# Side-chain replacements in a minibinder against bacterial adenylate cyclase

The target is a bacterial adenylate cyclase, or possibly one domain of it. The site is a set of β-strands and adjoining loops, where many basic side chains lie among acidic, aromatic and aliphatic ones.

Target sequence: MPRNIEIKARVADLDALEARVAPLADAGPTPIAQDDSFFACPNGRLKLRAFSAEAGELIFYRRADSAGPKASHYVRSPSAAPDSLREALAQALGPAGRVVKQRRLYLVGRTRVHLDRVEGLGSFMELEVVLRDDEPEAAGVAEAQALMARLGIAPEQLVEGAYVDLLAAAAR

Starting binder, 73 residues: DDNHKYPGFRRVMIVDLEDGSQAELYFNAEAKIARFVSEYFMVDKDAKSIDEAERLFFKFLAENGLQPFFLDF

All structures and outcomes here are computed rather than measured, with effects on binding inferred from predicted complexes and the rating of their interfaces. Each round makes one or more replacements in the incumbent, the best binder so far, and these carry forward only if the variant outperforms it.

## The first strand, the helix and the C-terminal tail

Round 1 introduces Glu18Tyr and Asp19Asn, and the variant roughly matches the starting design in silico. In the loop after the binder's first strand, Tyr18 keeps the backbone hydrogen bond to target Arg76, adds a hydrogen bond to Arg49 and rests against Phe51. Binder Asn19 makes no lasting contact. The added contacts bring no evident net benefit, and neither replacement is kept.

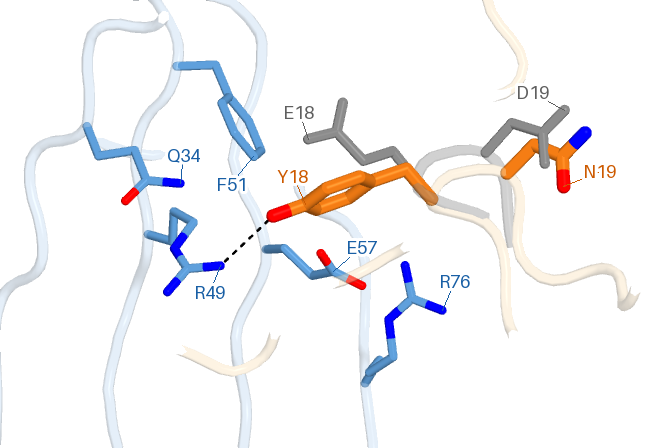
Glu18Tyr and Asp19Asn, with old side chains in gray, new ones in orange and target residues, including Arg49, Phe51 and Arg76, in blue. Dashes in these pictures mark polar contacts in a single prediction; the discussion ignores those that don't recur across predictions.

In round 2, Phe70His performs about as well as the incumbent. This tail position keeps its backbone hydrogen bond to target Arg49 and its contact with His114, but exchanges packing against Arg103 and Arg112 for packing and a hydrogen bond with Glu128. The polar gain may simply offset the lost nonpolar contact.

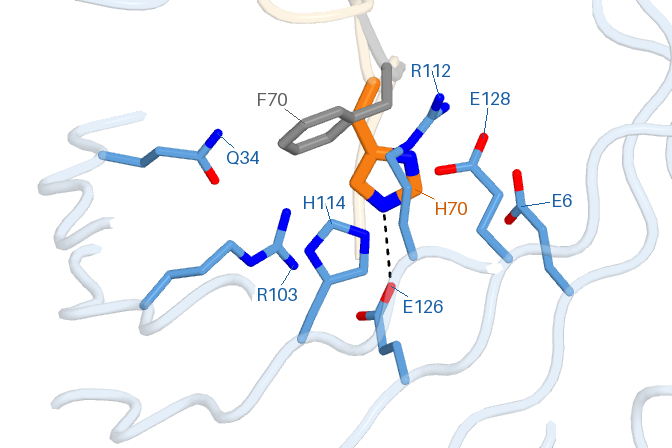
Phe70His among target Arg103, Arg112, His114 and Glu128.

Ile14Leu, in round 3, leaves computed performance essentially unchanged. On the binder's first strand, isoleucine only grazes target Met1, Pro2 and Asp133, whereas leucine settles against Pro2. Exchanging these similarly hydrophobic isomers appears to matter little.

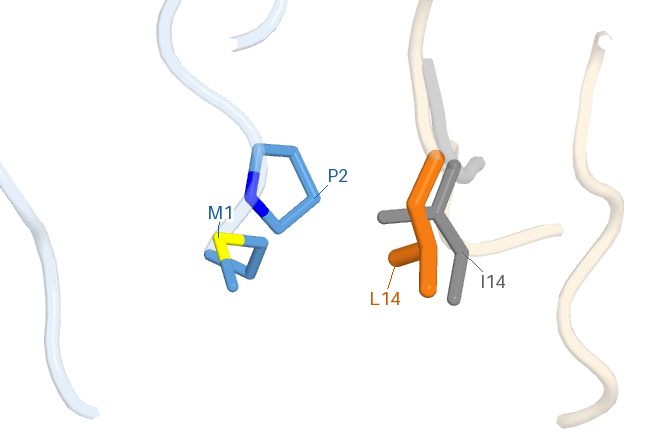
Ile14Leu beside target Met1 and Pro2.

Round 4 tests Phe58Trp, which is also on a par with the incumbent. From the binder's helix, the larger ring retains target Arg110 and Val130 and reaches Leu107 and Arg112. Binder Glu54 gains packing against target Arg132, but binder Arg55 loses its contacts with Asp26 and Gly109, so the changes may cancel. The starting design remains the incumbent.

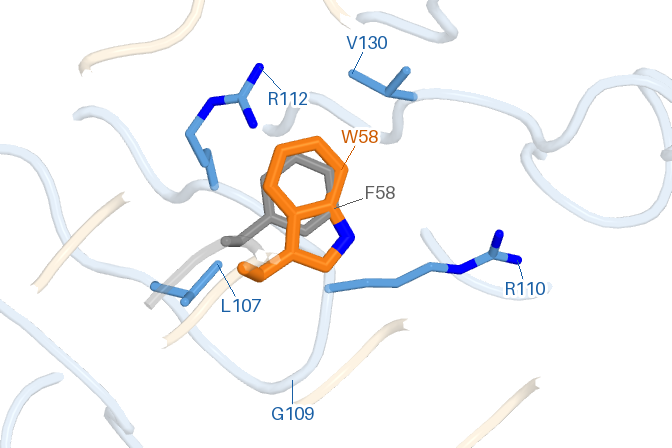
Phe58Trp with target Leu107, Arg110, Arg112 and Val130.

Round 5 pairs Ala62Leu with Phe73Ala, and the result outperforms the incumbent in silico. On the helix, Ala62 scarcely reaches target Leu107, while leucine lies against both Leu107 and Thr30. At the binder's C-terminus, alanine keeps contact with target Tyr61 and Arg63 but gives up Glu6 and Lys70. Binder Glu54 also loses its salt bridge to target Arg110. Better hydrophobic coverage by the helix or a less crowded terminus could explain the gain. Their effects cannot be separated, and both replacements carry forward.

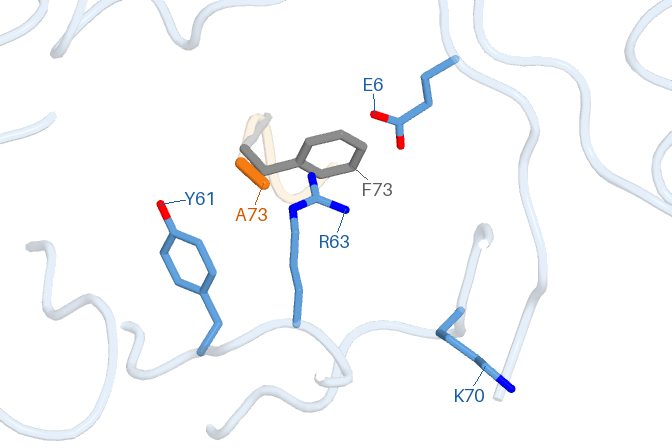
Phe73Ala with target Glu6, Tyr61, Arg63 and Lys70.

With Phe58Leu alone, the round 6 variant outperforms the new incumbent and takes its place. Leucine keeps target Arg110 and Val130 and adds Leu107. Tryptophan also reaches Leu107 without benefit, albeit in an earlier background, so the advantage may lie in how a smaller side chain lets the helix sit.

Several other contacts shift accordingly. Binder Lys59 gains a hydrogen bond to the backbone of target Asp26, binder Glu18 meets target Phe51, and binder Glu54 moves its packing from Arg110 to Arg132. Binder Leu62 and Phe70 lose contact with target Leu107 and Glu6, respectively.

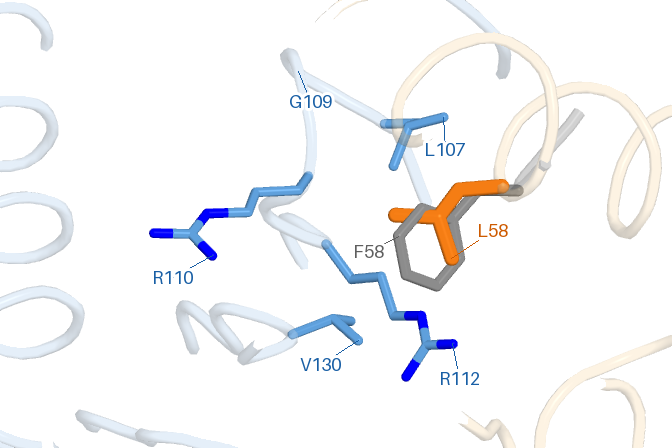
Phe58Leu with target Leu107, Arg110 and Val130.

## The tail and its flanking contacts

Round 7 combines Asp51Tyr and Phe69Ile and underperforms in silico. On the helix, neutral tyrosine cannot reproduce the salt bridge from Asp51 to target Arg132. In the tail, phenylalanine spans target Ile59, Tyr74 and Arg76, whereas isoleucine reaches only Tyr74. Binder Leu71 and Asp72 also lose hydrogen bonds to target Arg49 and Gln34, respectively. Either replacement could be responsible, and both are discarded.

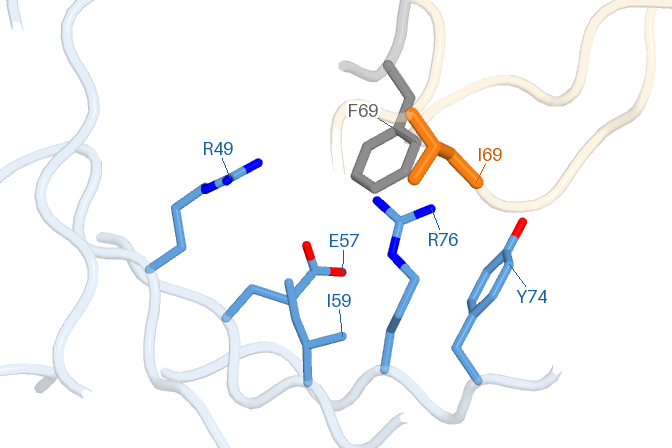
Phe69Ile near target Ile59, Tyr74 and Arg76.

Glu18Lys, Phe69Trp, Leu71Ile and Asp72Gly enter together in round 8, and the variant underperforms by a wide margin. Glycine removes the carboxylate that pairs with target Arg49, Lys101 and Arg103, and the hydrogen bonds to Gln34 and Lys47 also disappear. Binder Ile71 has no stable contact, whereas leucine lies against target Tyr61 and Tyr74 and bonds through its backbone to Lys47 and Arg49. Binder Trp69 trades target Tyr74 and Arg76 for Phe51, which binder Lys18 no longer touches. Loss of the tail's anchoring is a plausible cause, although no single replacement is isolated.

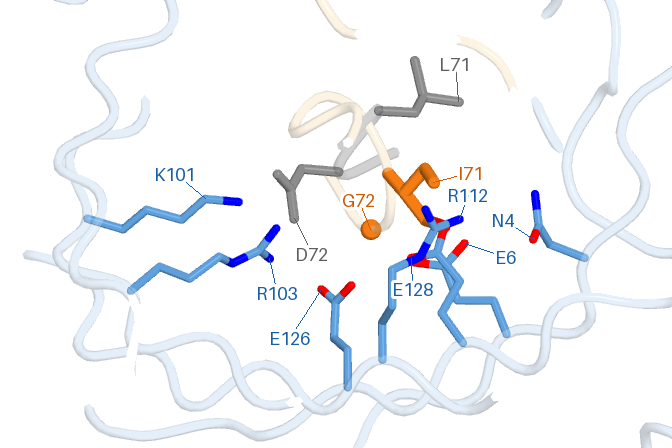
Asp72Gly and Leu71Ile with target Glu6, Lys101, Arg103 and Glu126.

The round 9 variant, carrying Arg55Lys, Leu62Ala, Glu63Gln and Phe70Asn, underperforms the incumbent. Helix positions 55 and 63 lose only glancing contacts, but Ala62 forfeits leucine's packing, now against target Leu105. Binder Asn70 keeps the backbone bond to target Arg49 and forms hydrogen bonds with Arg103 and Glu128, yet lacks the ring that covers Ile32, Leu105, Arg112 and His114. The new polar contacts seem insufficient to repay the combined loss of packing.

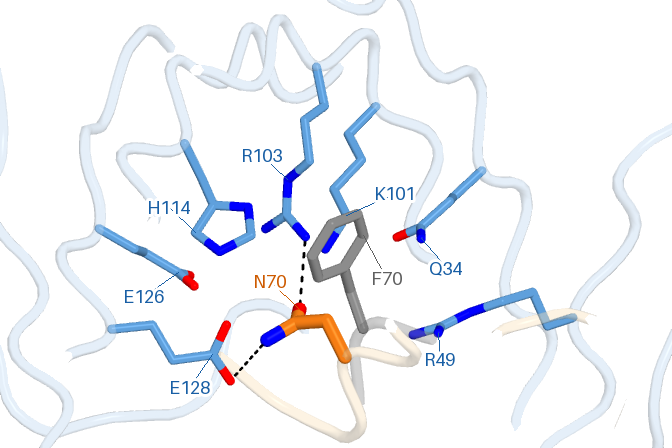
Phe70Asn with target Arg49, Arg103, His114 and Glu128.

Round 10 brings Asn3Arg, Ile14Pro, Leu17Met and Gln67Met, which together outperform the incumbent in silico. Binder Pro14 touches target Met1 as well as Pro2, and binder Glu54 regains its packing and salt bridge with target Arg110. Binder Met17 preserves the backbone bond to target Arg76, Met67 preserves contact with target Ile32, and position 3 has no steady contact before or after. Proline's rigid ring may suit the target's N-terminus, but the contacts do not establish which replacement matters. All four carry forward.

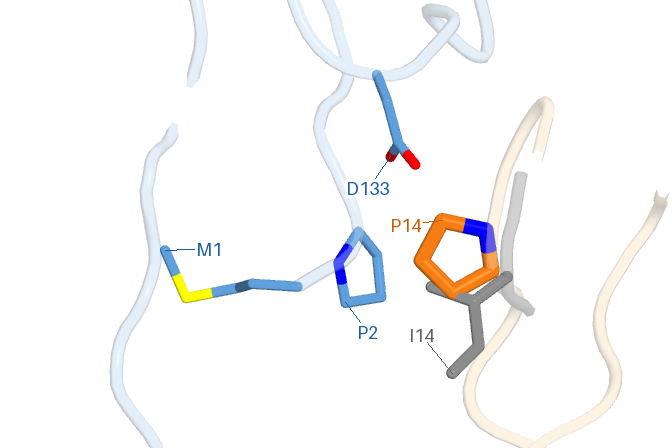
Ile14Pro with target Met1, Pro2 and Asp133.

## The target's basic cluster and neighboring tyrosines

In round 11, the combination of Asp19Glu, Lys59Val, Asp72Arg and Ala73Val severely underperforms. Binder Arg72 pairs with target Glu126, a like-charged neighbor of the original aspartate, but surrenders the salt bridges to Arg49, Lys101 and Arg103. A positive charge is probably ill suited to this basic cluster. Binder Val73 also lacks the backbone hydrogen bonds that Ala73 now makes to target Tyr61 and Arg63. Binder Val59 touches target Asp26 without bonding to it, while position 19 stays peripheral.

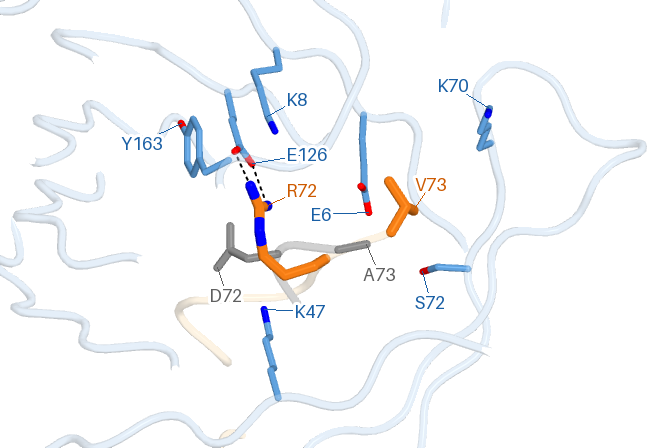
Asp72Arg and Ala73Val with target Glu6, Lys47 and Glu126.

Leu71Pro is the sole replacement in round 12, and it greatly underperforms in silico. Proline still contacts target Tyr61 and Tyr74 and keeps the backbone bond to Lys47. However, binder positions 70 and 71 both lose their backbone bonds to target Arg49, and Phe70 shifts from target Ile32 toward Asn4 and Glu128. Proline restricts backbone rotation and has no amide hydrogen, so it likely distorts the tail conformation that these bonds require.

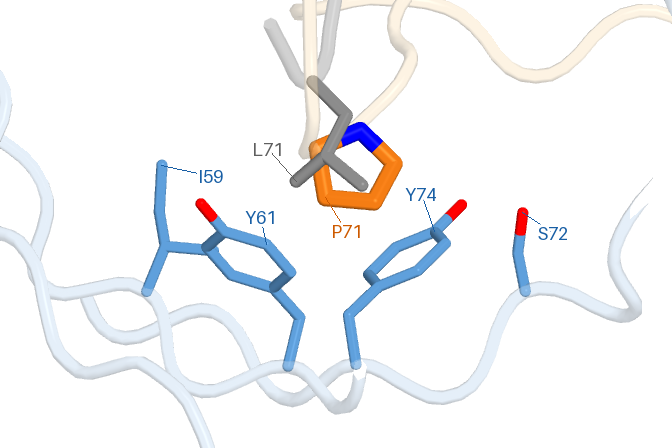
Leu71Pro with target Ile59, Tyr61, Ser72 and Tyr74.

Round 13 makes Met13Tyr and Asp72Glu, and this variant also underperforms heavily. On the first strand, Tyr13 contacts target Val130 and Arg132 as methionine does. Binder Glu72 retains the salt bridges to the basic cluster, but loses the hydrogen bonds to target Gln34 and Lys47 and approaches the acidic Asp36. On the helix, Leu58 loses target Leu107 and Val130, and Lys59 loses its bond to target Asp26. Side-chain length may therefore matter alongside charge at position 72, although Tyr13 could contribute.

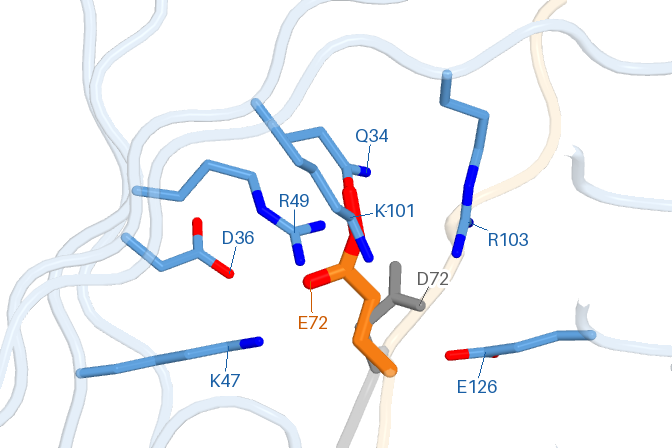
Asp72Glu among target Gln34, Asp36, Lys47, Arg49, Lys101 and Arg103.

## The tail, helix and edges of the site

Asp19Tyr and Ala73Phe, in round 14, underperform the incumbent by a large margin. Binder Tyr19 turns a marginal position into one that contacts target Phe51 and Ala55 and forms a backbone bond with Glu57, but neighboring Glu18 loses its bond to target Arg76. Binder Phe73 lies against target Glu6, Arg63 and Ser72 at the expense of the backbone bonds to Tyr61 and Arg63. Rounds 5 and 11 are likewise consistent with a preference for a small terminal residue, though none tests it alone.

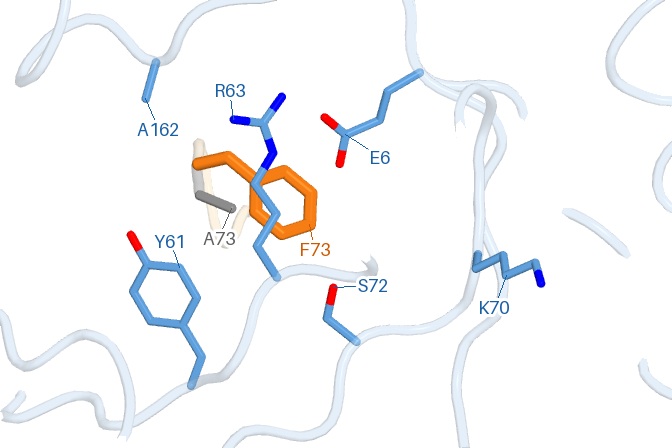
Ala73Phe with target Glu6, Tyr61, Arg63 and Ser72.

Round 15 applies Arg11Phe, Met13Glu, Phe70Trp and Leu71Glu, and the design underperforms sharply in silico. The binder's first strand loses the salt bridge from Arg11 and the backbone pairing from Val12, both with target Asp133, along with its packing against Val130 and Arg132. In the tail, Trp70 retains only target Leu105 and Arg112. Binder Glu71 stays on target Tyr74, gaining a backbone bond there, but leaves Tyr61, and both tail positions lose their former backbone bonds. Placing charges at two hydrophobic positions plausibly contributes to this broad disruption.

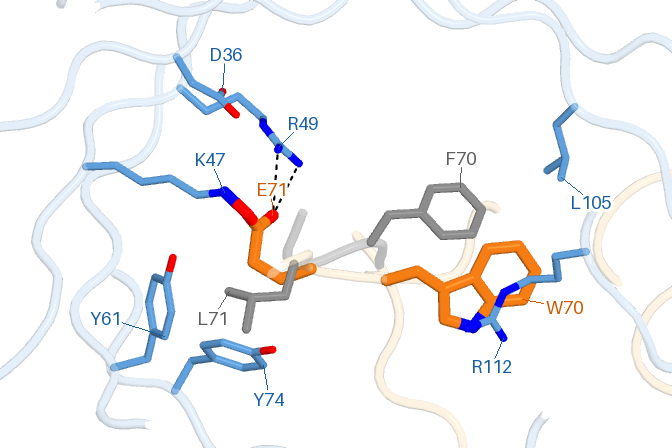
Leu71Glu and Phe70Trp with target Lys47, Arg49, Tyr74, Leu105 and Arg112.

With Glu54Leu, Leu58Val, Lys59Leu and Asp72Glu, round 16 greatly underperforms. The more hydrophobic helix still covers target Leu107 and Val130, but loses the salt bridges to Arg110 and Arg132 and the hydrogen bond to Asp26. Binder Glu72 here only brushes target Lys47 and Arg49, and binder Ala73 disengages from Tyr61. Nonpolar contact apparently cannot compensate for polar losses across both helix and tail.

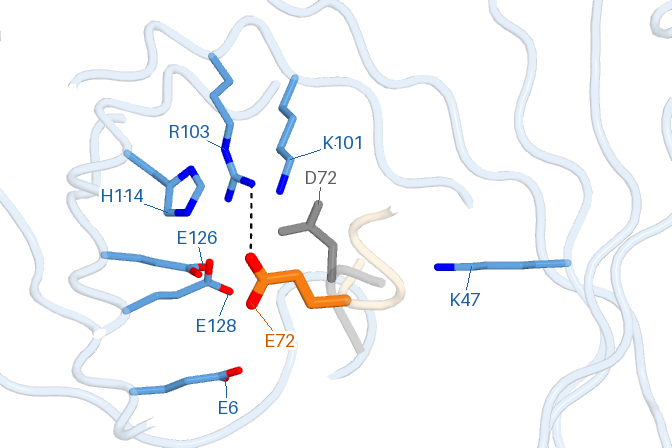
Asp72Glu with target Lys47, Lys101, Arg103 and Glu126.

In round 17, Gly20Ser performs much like the incumbent and is not adopted. Glycine at this position in the binder's second strand only skims target Arg76, and serine adds an equally faint contact with Glu57. Binder Pro14 loses contact with target Met1 at no clear cost, which cautions against crediting that contact for round 10.

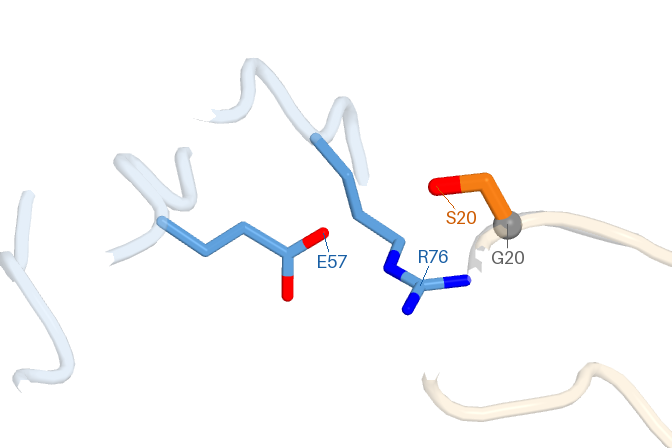
Gly20Ser near target Glu57 and Arg76.

## The assembled interface

The best design is the round 10 variant, which far outperforms the starting binder in silico and has a confidently predicted interface. It carries Asn3Arg, Ile14Pro, Leu17Met, Phe58Leu, Ala62Leu, Gln67Met and Phe73Ala.

Final sequence: DDRHKYPGFRRVMPVDMEDGSQAELYFNAEAKIARFVSEYFMVDKDAKSIDEAERLFLKFLLENGLMPFFLDA

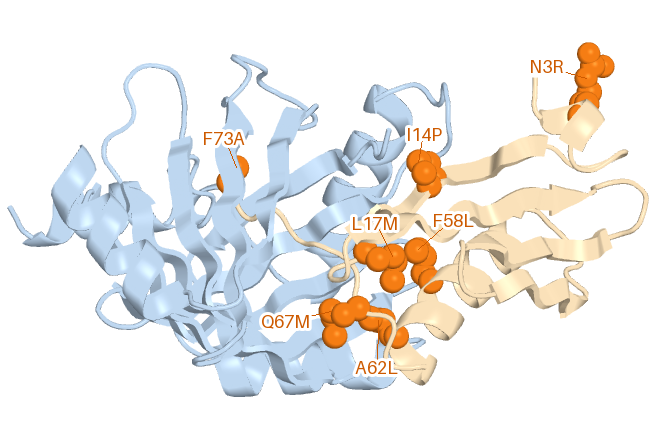
The whole final complex, with the target in pale blue, the binder in pale orange and side chains that differ from the start as orange spheres.

The predictions favor a binder whose tail fits the target's strands through both backbone and side chains. They favor phenylalanine at position 69 and a ring at 70, where histidine is also tolerated. Leucine suits position 71, lying against target Tyr61 and Tyr74 while its backbone bonds to Lys47 and Arg49. Aspartate at 72 complements target Arg49, Lys101 and Arg103, and a small alanine at 73 completes the tail. Every variant that replaces Asp72 greatly underperforms, even with glutamate, although each carries other replacements too.

On the helix, the predictions favor leucine over an aromatic residue at position 58, the only gain traced to a single replacement. Leucine at 62 accompanies the better designs, as do acidic residues at 51 and 54 facing the target's arginines and lysine at 59 near target Asp26. On the first strand, the favored arrangement keeps binder Arg11 and Val12 paired with target Asp133, and a nonpolar residue at 13 against target Val130.

The clearest replacement to avoid is proline at position 71. On the less direct evidence of combined replacements, the predictions also disfavor altering the charge or length of Asp72, enlarging Ala73, putting charges at hydrophobic contact positions and trading the helix's salt bridges for packing.